Designing a nanobody against a blue copper domain

The starting design is a 119-residue nanobody that sits against the surface loops of a blue (type 1) copper domain-containing protein from unclassified Gemmatimonadota. Nothing here comes from experiment: structures and effects on binding are all computed.

Target sequence: MPLHLKRFAPWFHGAGRTSVPPAAVAGVAADVRMAIYKFGTDSVTIAAGQAVRWINDDPVEHTVTFDGTEGGSPVLPHNGTFIHRFDKPGRYTYHCTPHPFMKGVVIVK

Starting nanobody: QVQLAETGGGLVQPGGARTLSCAASESISNALVSGWYRQAPGKPRELVAEILPDGKKNYGDSLKGRFTISRDNAANTVNLQMNNLAPEDTALYYCNALYWRGGEPELYWGQGTQVTVSS

Modelled complex:
């Protein structure tokens, strides 16, 4: 079955737990878990056009707040997630706004 | 092991005030963050207030202006002043503190103190 035509690339989570990742999910190259006031992988490297997914495992609230002009996540409750795609190569540092000692970096090649 | 002990809970009239105190078994000035959360029945635990070592304070959005957090390093306590209490403030209030232990952060919670605002 052709997928990834110019019109769209639909996805679904199929029966029997077989899933076809969506184009946006297929572009997620790394998961970063937030636990015990830390970004679990504080440095990740991805290719341009790929995304990172953050997952908050803490019972406390966190954010992913980029130090540059990229913006950031809303407040993420327990089990909250945030996905951000990086289209240009570069070094993208970030922090948690309420907890600025929490720091991370995404390196896009 | 850090022990946190909350005091100051109880029954209070609407519009009333209350101070919660959290006594730490280790120096609270060494915590990377300390503060107060609350949990009403059937609801998730939510931030009330927290304070960082440099004195920066963070408050839950719905609580701003009525609640004030402070840290008393000499008494080794983190305190929450609650004003103009309403029935929706009824909850179990927990203090927490994050300490750096042997190269790892460790988060400690107290057992909680109940605040009940009569209707």
């Amino acid at each position: 079955m052709p997928l990834h035509l110019k019109r769209f690339a639909p996805w679904f989570h199929g029966a029997g737990r077989t899933s076809v990742p969506p184009a946006a999910v297929a572009g997620v190259a790394a998961d970063v878990r937030m636990a015990i006031y830390k970004f679990g992988t504080d440095s990740v490297t991805i290719a341009a056009g790929q995304a990172v997914r953050w997952i908050n495992d803490d019972p406390v609230e966190h954010t992913v707040t980029f130090d540059g002009t990229e913006g950031g996540s809303p407040v993420l409750p327990h089990n909250g997630t945030f996905i951000h795609r990086f289209d240009k190569p570069g070094r993208y540092t970030y922090h948690c706004t309420p907890h600025p000692f929490m720091k991370g970096v995404v390196i896009v090649k | 092991q850090v022990q946190l002990a909350e005091t100051g809970g109880g029954l209070v009239q609407p519009g009333g005030a209350r101070t919660l105190s959290c006594a730490a078994s280790e120096s609270i000035s060494n915590a990377l963050v300390s503060g107060w959360y609350r949990q009403a029945p059937g609801k998730p635990r939510e931030l009330v207030a927290e304070i960082l070592p440099d004195g920066k304070k963070n408050y839950g959005d719905s609580l701003k202006g009525r609640f004030t957090i402070s840290r008393d390093n000499a008494a080794n306590t983190v305190n929450l002043q609650m004003n103009n209490l309403a029935p929706e403030d009824t909850a179990l209030y927990y203090c927490n503190a994050l300490y750096w232990r042997g190269g790892e952060p460790e988060l400690y919670w107290g057992q909680g103190t109940q605040v009940t605002v009569s209707s």

Residues are numbered sequentially along each chain, without an antibody numbering scheme. The binder's CDR1 and CDR3 cover the target's Y37 and F101, with CDR3 also reaching I36 and K38. CDR2 runs along the target's T97 to P100, while the binder's framework residues Y37 and W109 rest on target V60.

1. Problem: Binder L32 in CDR1 touches target F101, while V33 in CDR1 and L98 in CDR3 each touch target Y37 and F101. What follows from changing L to M at position 32, V to L at 33 and L to I at 98? Solution: The candidate underperforms the starting design in silico and is dropped. Its placement is uncertain. These aromatic rings may be sensitive to their partners' shape, but no single change can be blamed.

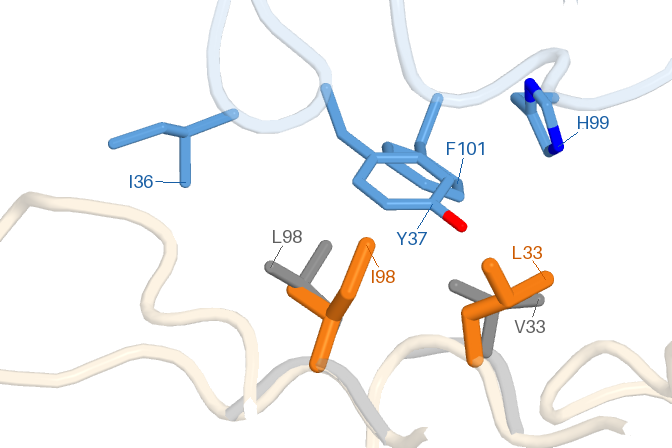
V to L at 33 and L to I at 98, overlaid on the earlier pose near target Y37 and F101, with old side chains gray, new ones orange and target residues blue. These views use one predicted model apiece and draw its polar contacts as dashes; only those that persist from model to model count as bonds in the text.

2. Problem: Binder L32 and L98 share target F101, and P105 in CDR3 lies against target I36 and K38. How do L to P at position 32, L to G at 98 and P to S at 105 fare? Solution: Predicted binding is reduced, so the starting design stays. No reliable pose emerges, perhaps because the combination removes nonpolar surface and alters loop flexibility.

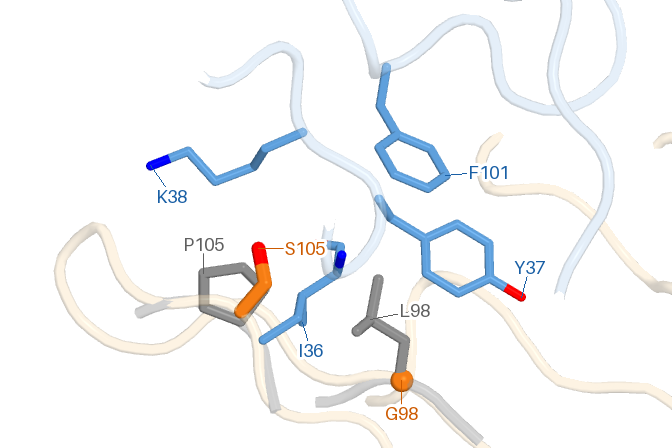
P to S at 105 and L to G at 98, overlaid on the earlier pose near target I36, Y37, K38 and F101.

3. Problem: Binder L52 in CDR2 rests on target P100. What does L to P at position 52 do? Solution: It is predicted to be deleterious and is discarded. The model cannot place the binder with confidence. Proline has less reach and constrains the backbone, and either could matter.

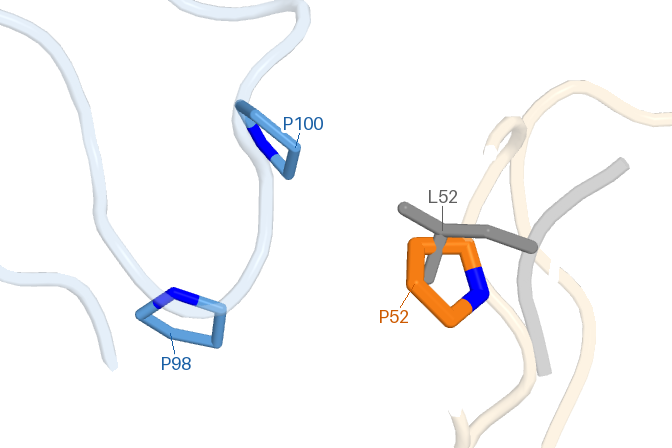
L to P at 52, overlaid on the earlier pose near target P98 and P100.

4. Problem: Binder L98 contacts the rings of target Y37 and F101. What about L to T at position 98? Solution: This candidate underperforms in silico and is set aside, with no dependable pose. Threonine, smaller and more polar, probably covers the rings less well.

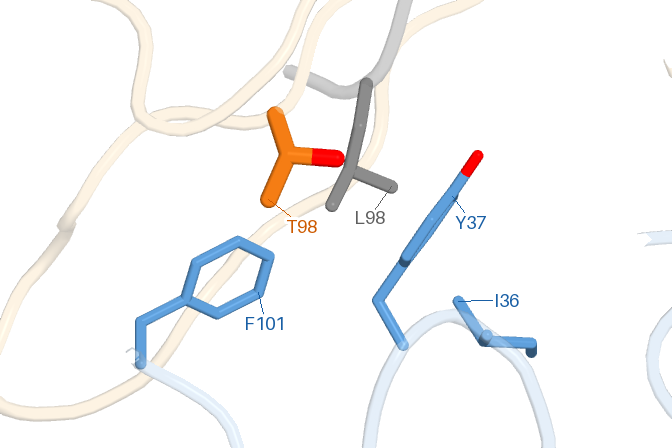
L to T at 98, with target I36, Y37 and F101.

5. Problem: Binder L52 touches target P100, while in CDR3 P105 touches I36 and K38, and L107 touches target Y37. What comes of L to T at position 52, P to D at 105 and L to D at 107? Solution: Predicted binding is greatly reduced, and none is kept. The pose is unresolved. Putting two charges against a largely nonpolar patch may be costly, though the three effects cannot be separated.

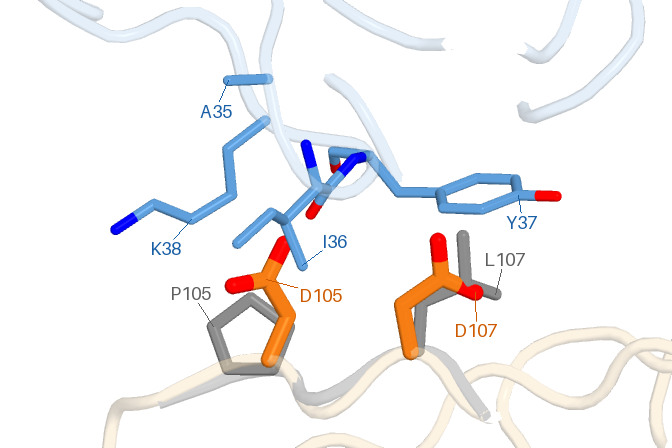
P to D at 105 and L to D at 107, overlaid on the earlier pose near target I36, Y37 and K38.

6. Problem: With binder L98 against target Y37 and F101, how does L to F at position 98 compare? Solution: The change is predicted to be deleterious, and leucine stays. No trustworthy pose is found. Since threonine also falls short, this site seems to need a nonpolar side chain of about leucine's size.

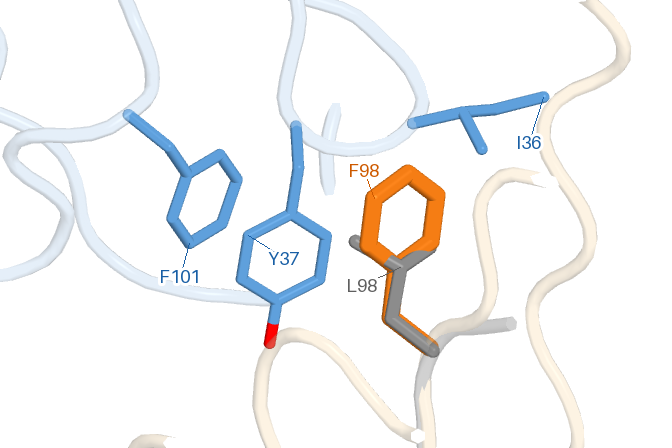
L to F at 98, overlaid on the earlier pose near target Y37 and F101.

7. Problem: In CDR2, binder L52 meets target P100 and K56 hydrogen-bonds to the backbone of target T97. E106 in CDR3 has no lasting contact. What happens with L to Y at position 52, K to H at 56 and E to S at 106? Solution: The set underperforms in silico and is dropped. Its placement is in doubt. Tyrosine might crowd the loop, or histidine might not reach the backbone.

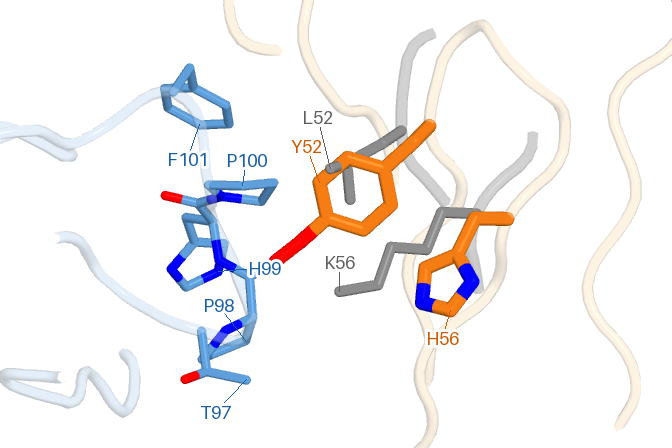
L to Y at 52 and K to H at 56, beside target T97 to F101.

8. Problem: Binder K56 donates a hydrogen bond to the target's T97 backbone. What is the effect of K to R at position 56? Solution: Predicted binding is essentially unchanged, so lysine remains. Arginine makes the same bond, suggesting that either long, positive donor serves.

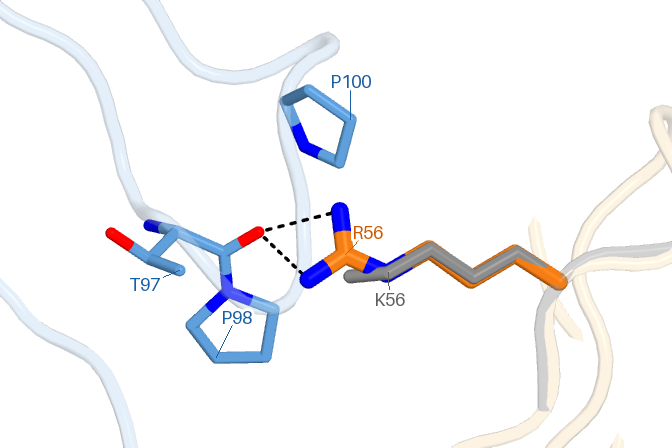
K to R at 56 near target T97 and P98, with the old binder overlaid on the new pose.

9. Problem: Binder N96 in CDR3 only grazes target Y37 and V60. What does N to F at position 96 bring? Solution: Predicted binding is greatly improved, and this becomes the best design so far. F96 settles against target Y37, plausibly filling space that the small, polar asparagine left open. The pose shifts: framework R45 meets target P10 and W11, and L47 takes over V60 from binder Y37. Binder N58 and P105 lose their packing on target P98 and I36, respectively.

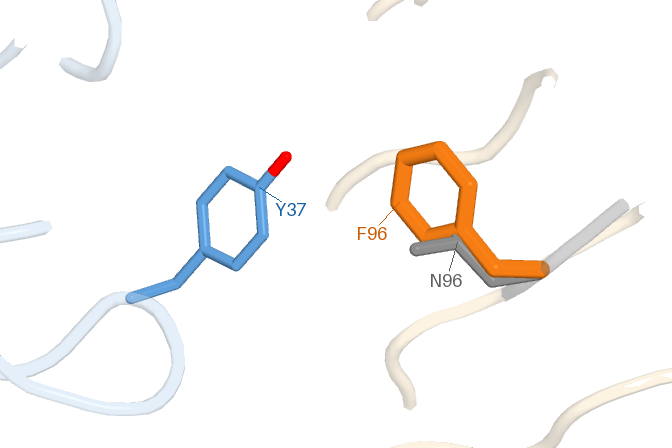
N to F at 96 beside target Y37, with the old binder overlaid on the new pose.

10. Problem: Binder Y108 in CDR3 makes no persistent target contact. Does Y to F at position 108 matter? Solution: It underperforms the best design so far in silico and is discarded. F108 also lacks steady contact, but the pose moves and binder R45 leaves target P10. The contacts do not explain why the hydroxyl matters.

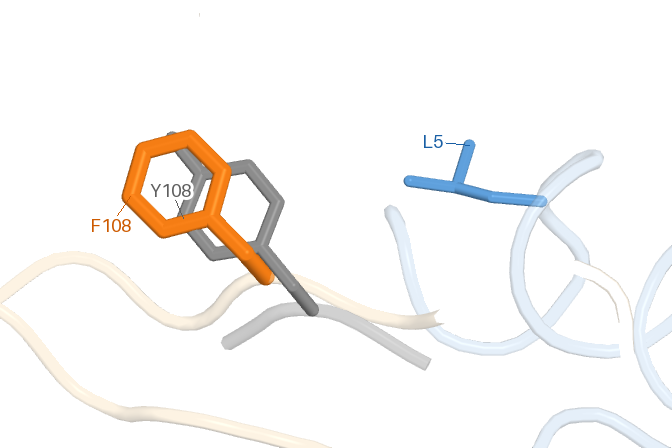
Y to F at 108, with target L5.

11. Problem: Binder N58 in CDR2 hydrogen-bonds to the backbone of target P98. How does N to K at position 58 fare? Solution: It is predicted to be strongly deleterious, so asparagine stays. K58 forms a salt bridge with target E61 instead, and the pose shifts. Despite some new packing, binder V33 loses target F101, R45 loses P10, and the two chains' Y37 residues lose their hydrogen bond. The short backbone link seems to position the binder better than the charge pair.

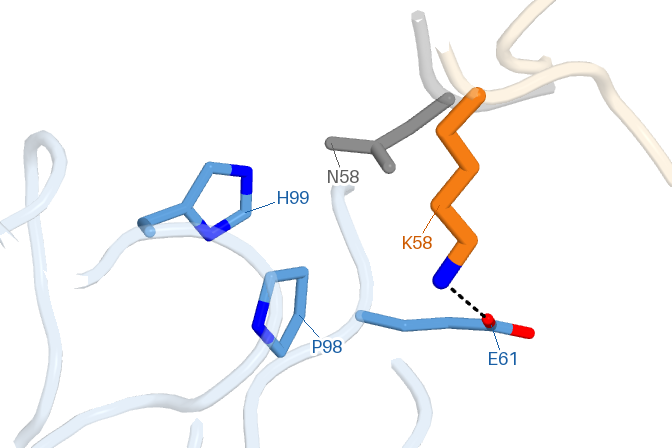
N to K at 58, with target E61, P98 and H99.

12. Problem: Binder P105 now touches only target K38. What follows from P to N at position 105? Solution: The candidate outperforms the best design so far in silico and replaces it. N105 hydrogen-bonds to the backbone of target I36 and Y37, probably helping by engaging polar atoms that proline cannot. Binder Y37, L52 and K56 gain contacts with target F12, F101 and P98, respectively, while R45 loses P10.

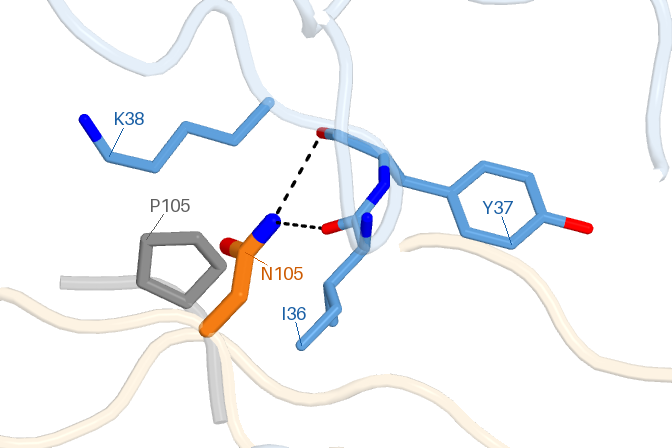
P to N at 105, with target I36, Y37 and K38.

13. Problem: Binder P53 in CDR2 has no stable contact, F96 lies on target Y37, and W100 in CDR3 brushes target K38. What results from P to K at position 53, F to M at 96 and W to D at 100? Solution: Together they are predicted to be beneficial, and all three are carried forward. M96 still covers target Y37, while K53 and D100 make no steady contact. In a shifted pose, binder L52 gains target H99 and the G103 backbone hydrogen-bonds to K38, though contacts with target F12, and that of binder R45 with W11, disappear. The loops may sit better, but no one change can take the credit.

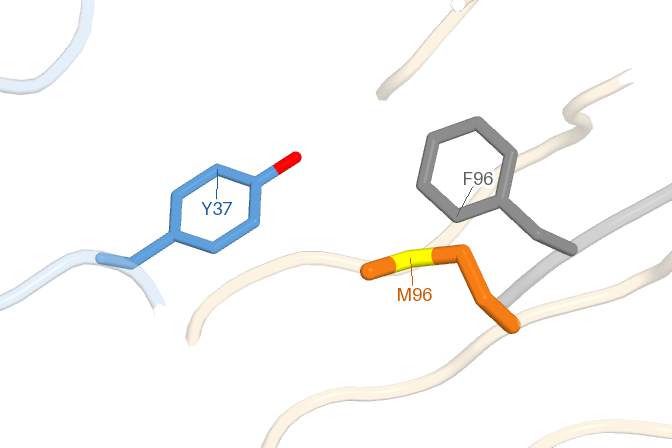
F to M at 96, beside target Y37.

14. Problem: Binder E50 in CDR2 hydrogen-bonds to target Y37 and H99. What does E to I at position 50 do? Solution: Predicted binding is sharply reduced, and glutamate is retained. I50 touches target Y37 but can make neither bond, and the binder adopts a different pose. Those bonds probably fix its orientation.

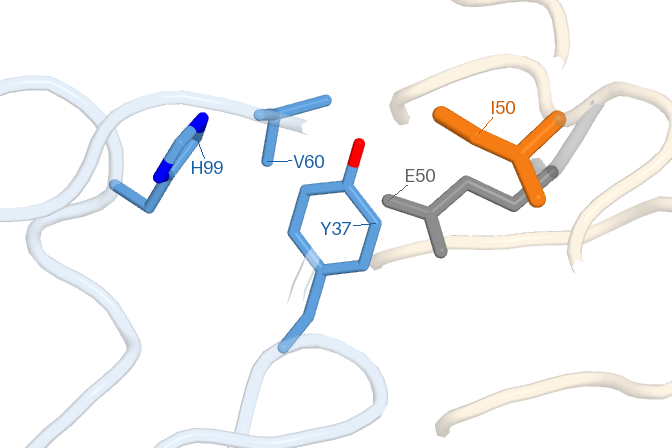
E to I at 50, with target Y37, V60 and H99.

15. Problem: Binder L52 now lies against target H99 and F101. What about L to K at position 52? Solution: This candidate underperforms by a wide margin in silico and is dropped. K52 trades that packing for a hydrogen bond to the target's P98 backbone, which binder K56 and N58 stop contacting as the pose shifts. New packing elsewhere apparently cannot offset losing leucine's fit and the N58 bond.

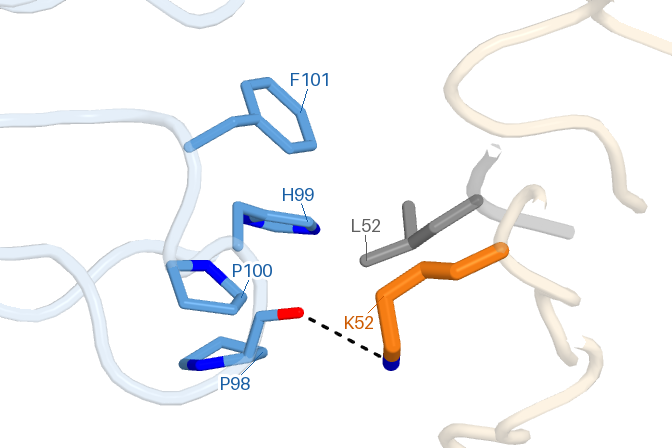
L to K at 52, beside target P98 to F101.

16. Problem: Binder L52 touches target H99 and F101, M96 touches target Y37, and L98 touches Y37 and F101. How do L to V at position 52, M to K at 96 and L to I at 98 combine? Solution: Predicted binding is reduced, and none is adopted. The pose shifts, V52 loses H99, I98 loses F101, and K96 hydrogen-bonds to target Y37 in place of packing. Thinner nonpolar coverage is a plausible shared cause.

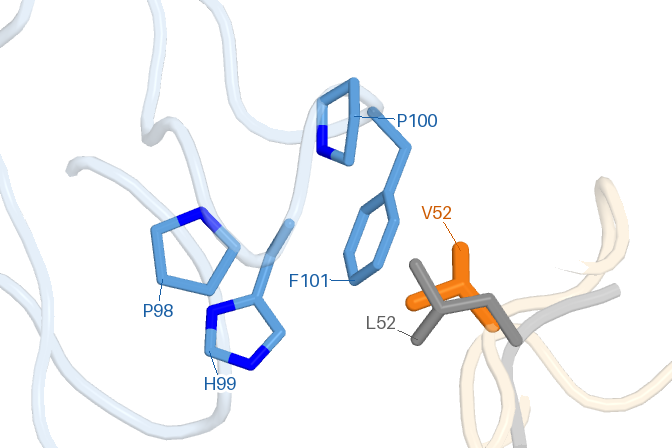
L to V at 52, beside target P98 to F101.

17. Problem: Binder L98 spans target Y37 and F101. What does L to I at position 98 do alone? Solution: It is predicted to be neutral, so leucine stays. I98 keeps target Y37 and exchanges F101 for I36, apparently an even trade. This suggests that the previous candidate's loss involves its other changes.

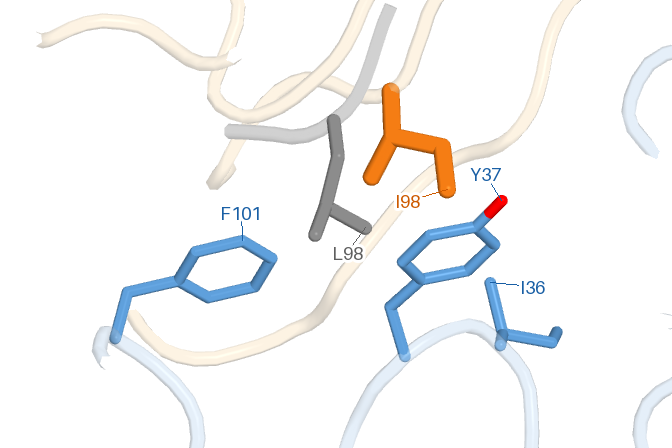
L to I at 98, with target I36, Y37 and F101.

The best design overall is candidate 13, which far outperforms the start in silico and has a confidently modelled interface. It carries P to K at position 53, N to M at 96, W to D at 100 and P to N at 105.

Final nanobody: QVQLAETGGGLVQPGGARTLSCAASESISNALVSGWYRQAPGKPRELVAEILKDGKKNYGDSLKGRFTISRDNAANTVNLQMNNLAPEDTALYYCMALYDRGGENELYWGQGTQVTVSS

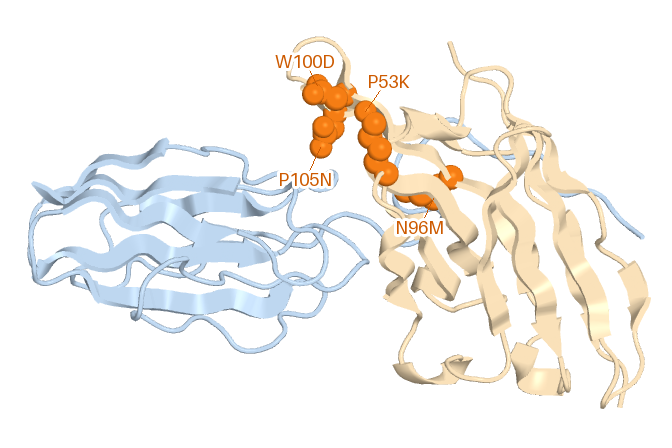
The final complex, with the target pale blue, the binder pale orange and side chains that differ from the start as orange spheres.

The predictions favor nonpolar coverage of target Y37 and F101, supplied by binder L32, V33, L52 and positions 96 and 98. Position 96 suits phenylalanine or methionine, 98 leucine or isoleucine, and 52 leucine. Binder L47 covers target V60, and L107 and W109 meet target W11.

Around this core, they favor precise hydrogen bonds: binder E50 to target Y37 and H99, N58 to the P98 backbone, and N105 to the backbone of I36 and Y37. Lysine and arginine look equivalent at 56. They disfavor proline or lysine at 52, threonine or phenylalanine at 98, isoleucine at 50, phenylalanine at 108, and giving up the N58 backbone bond for a salt bridge.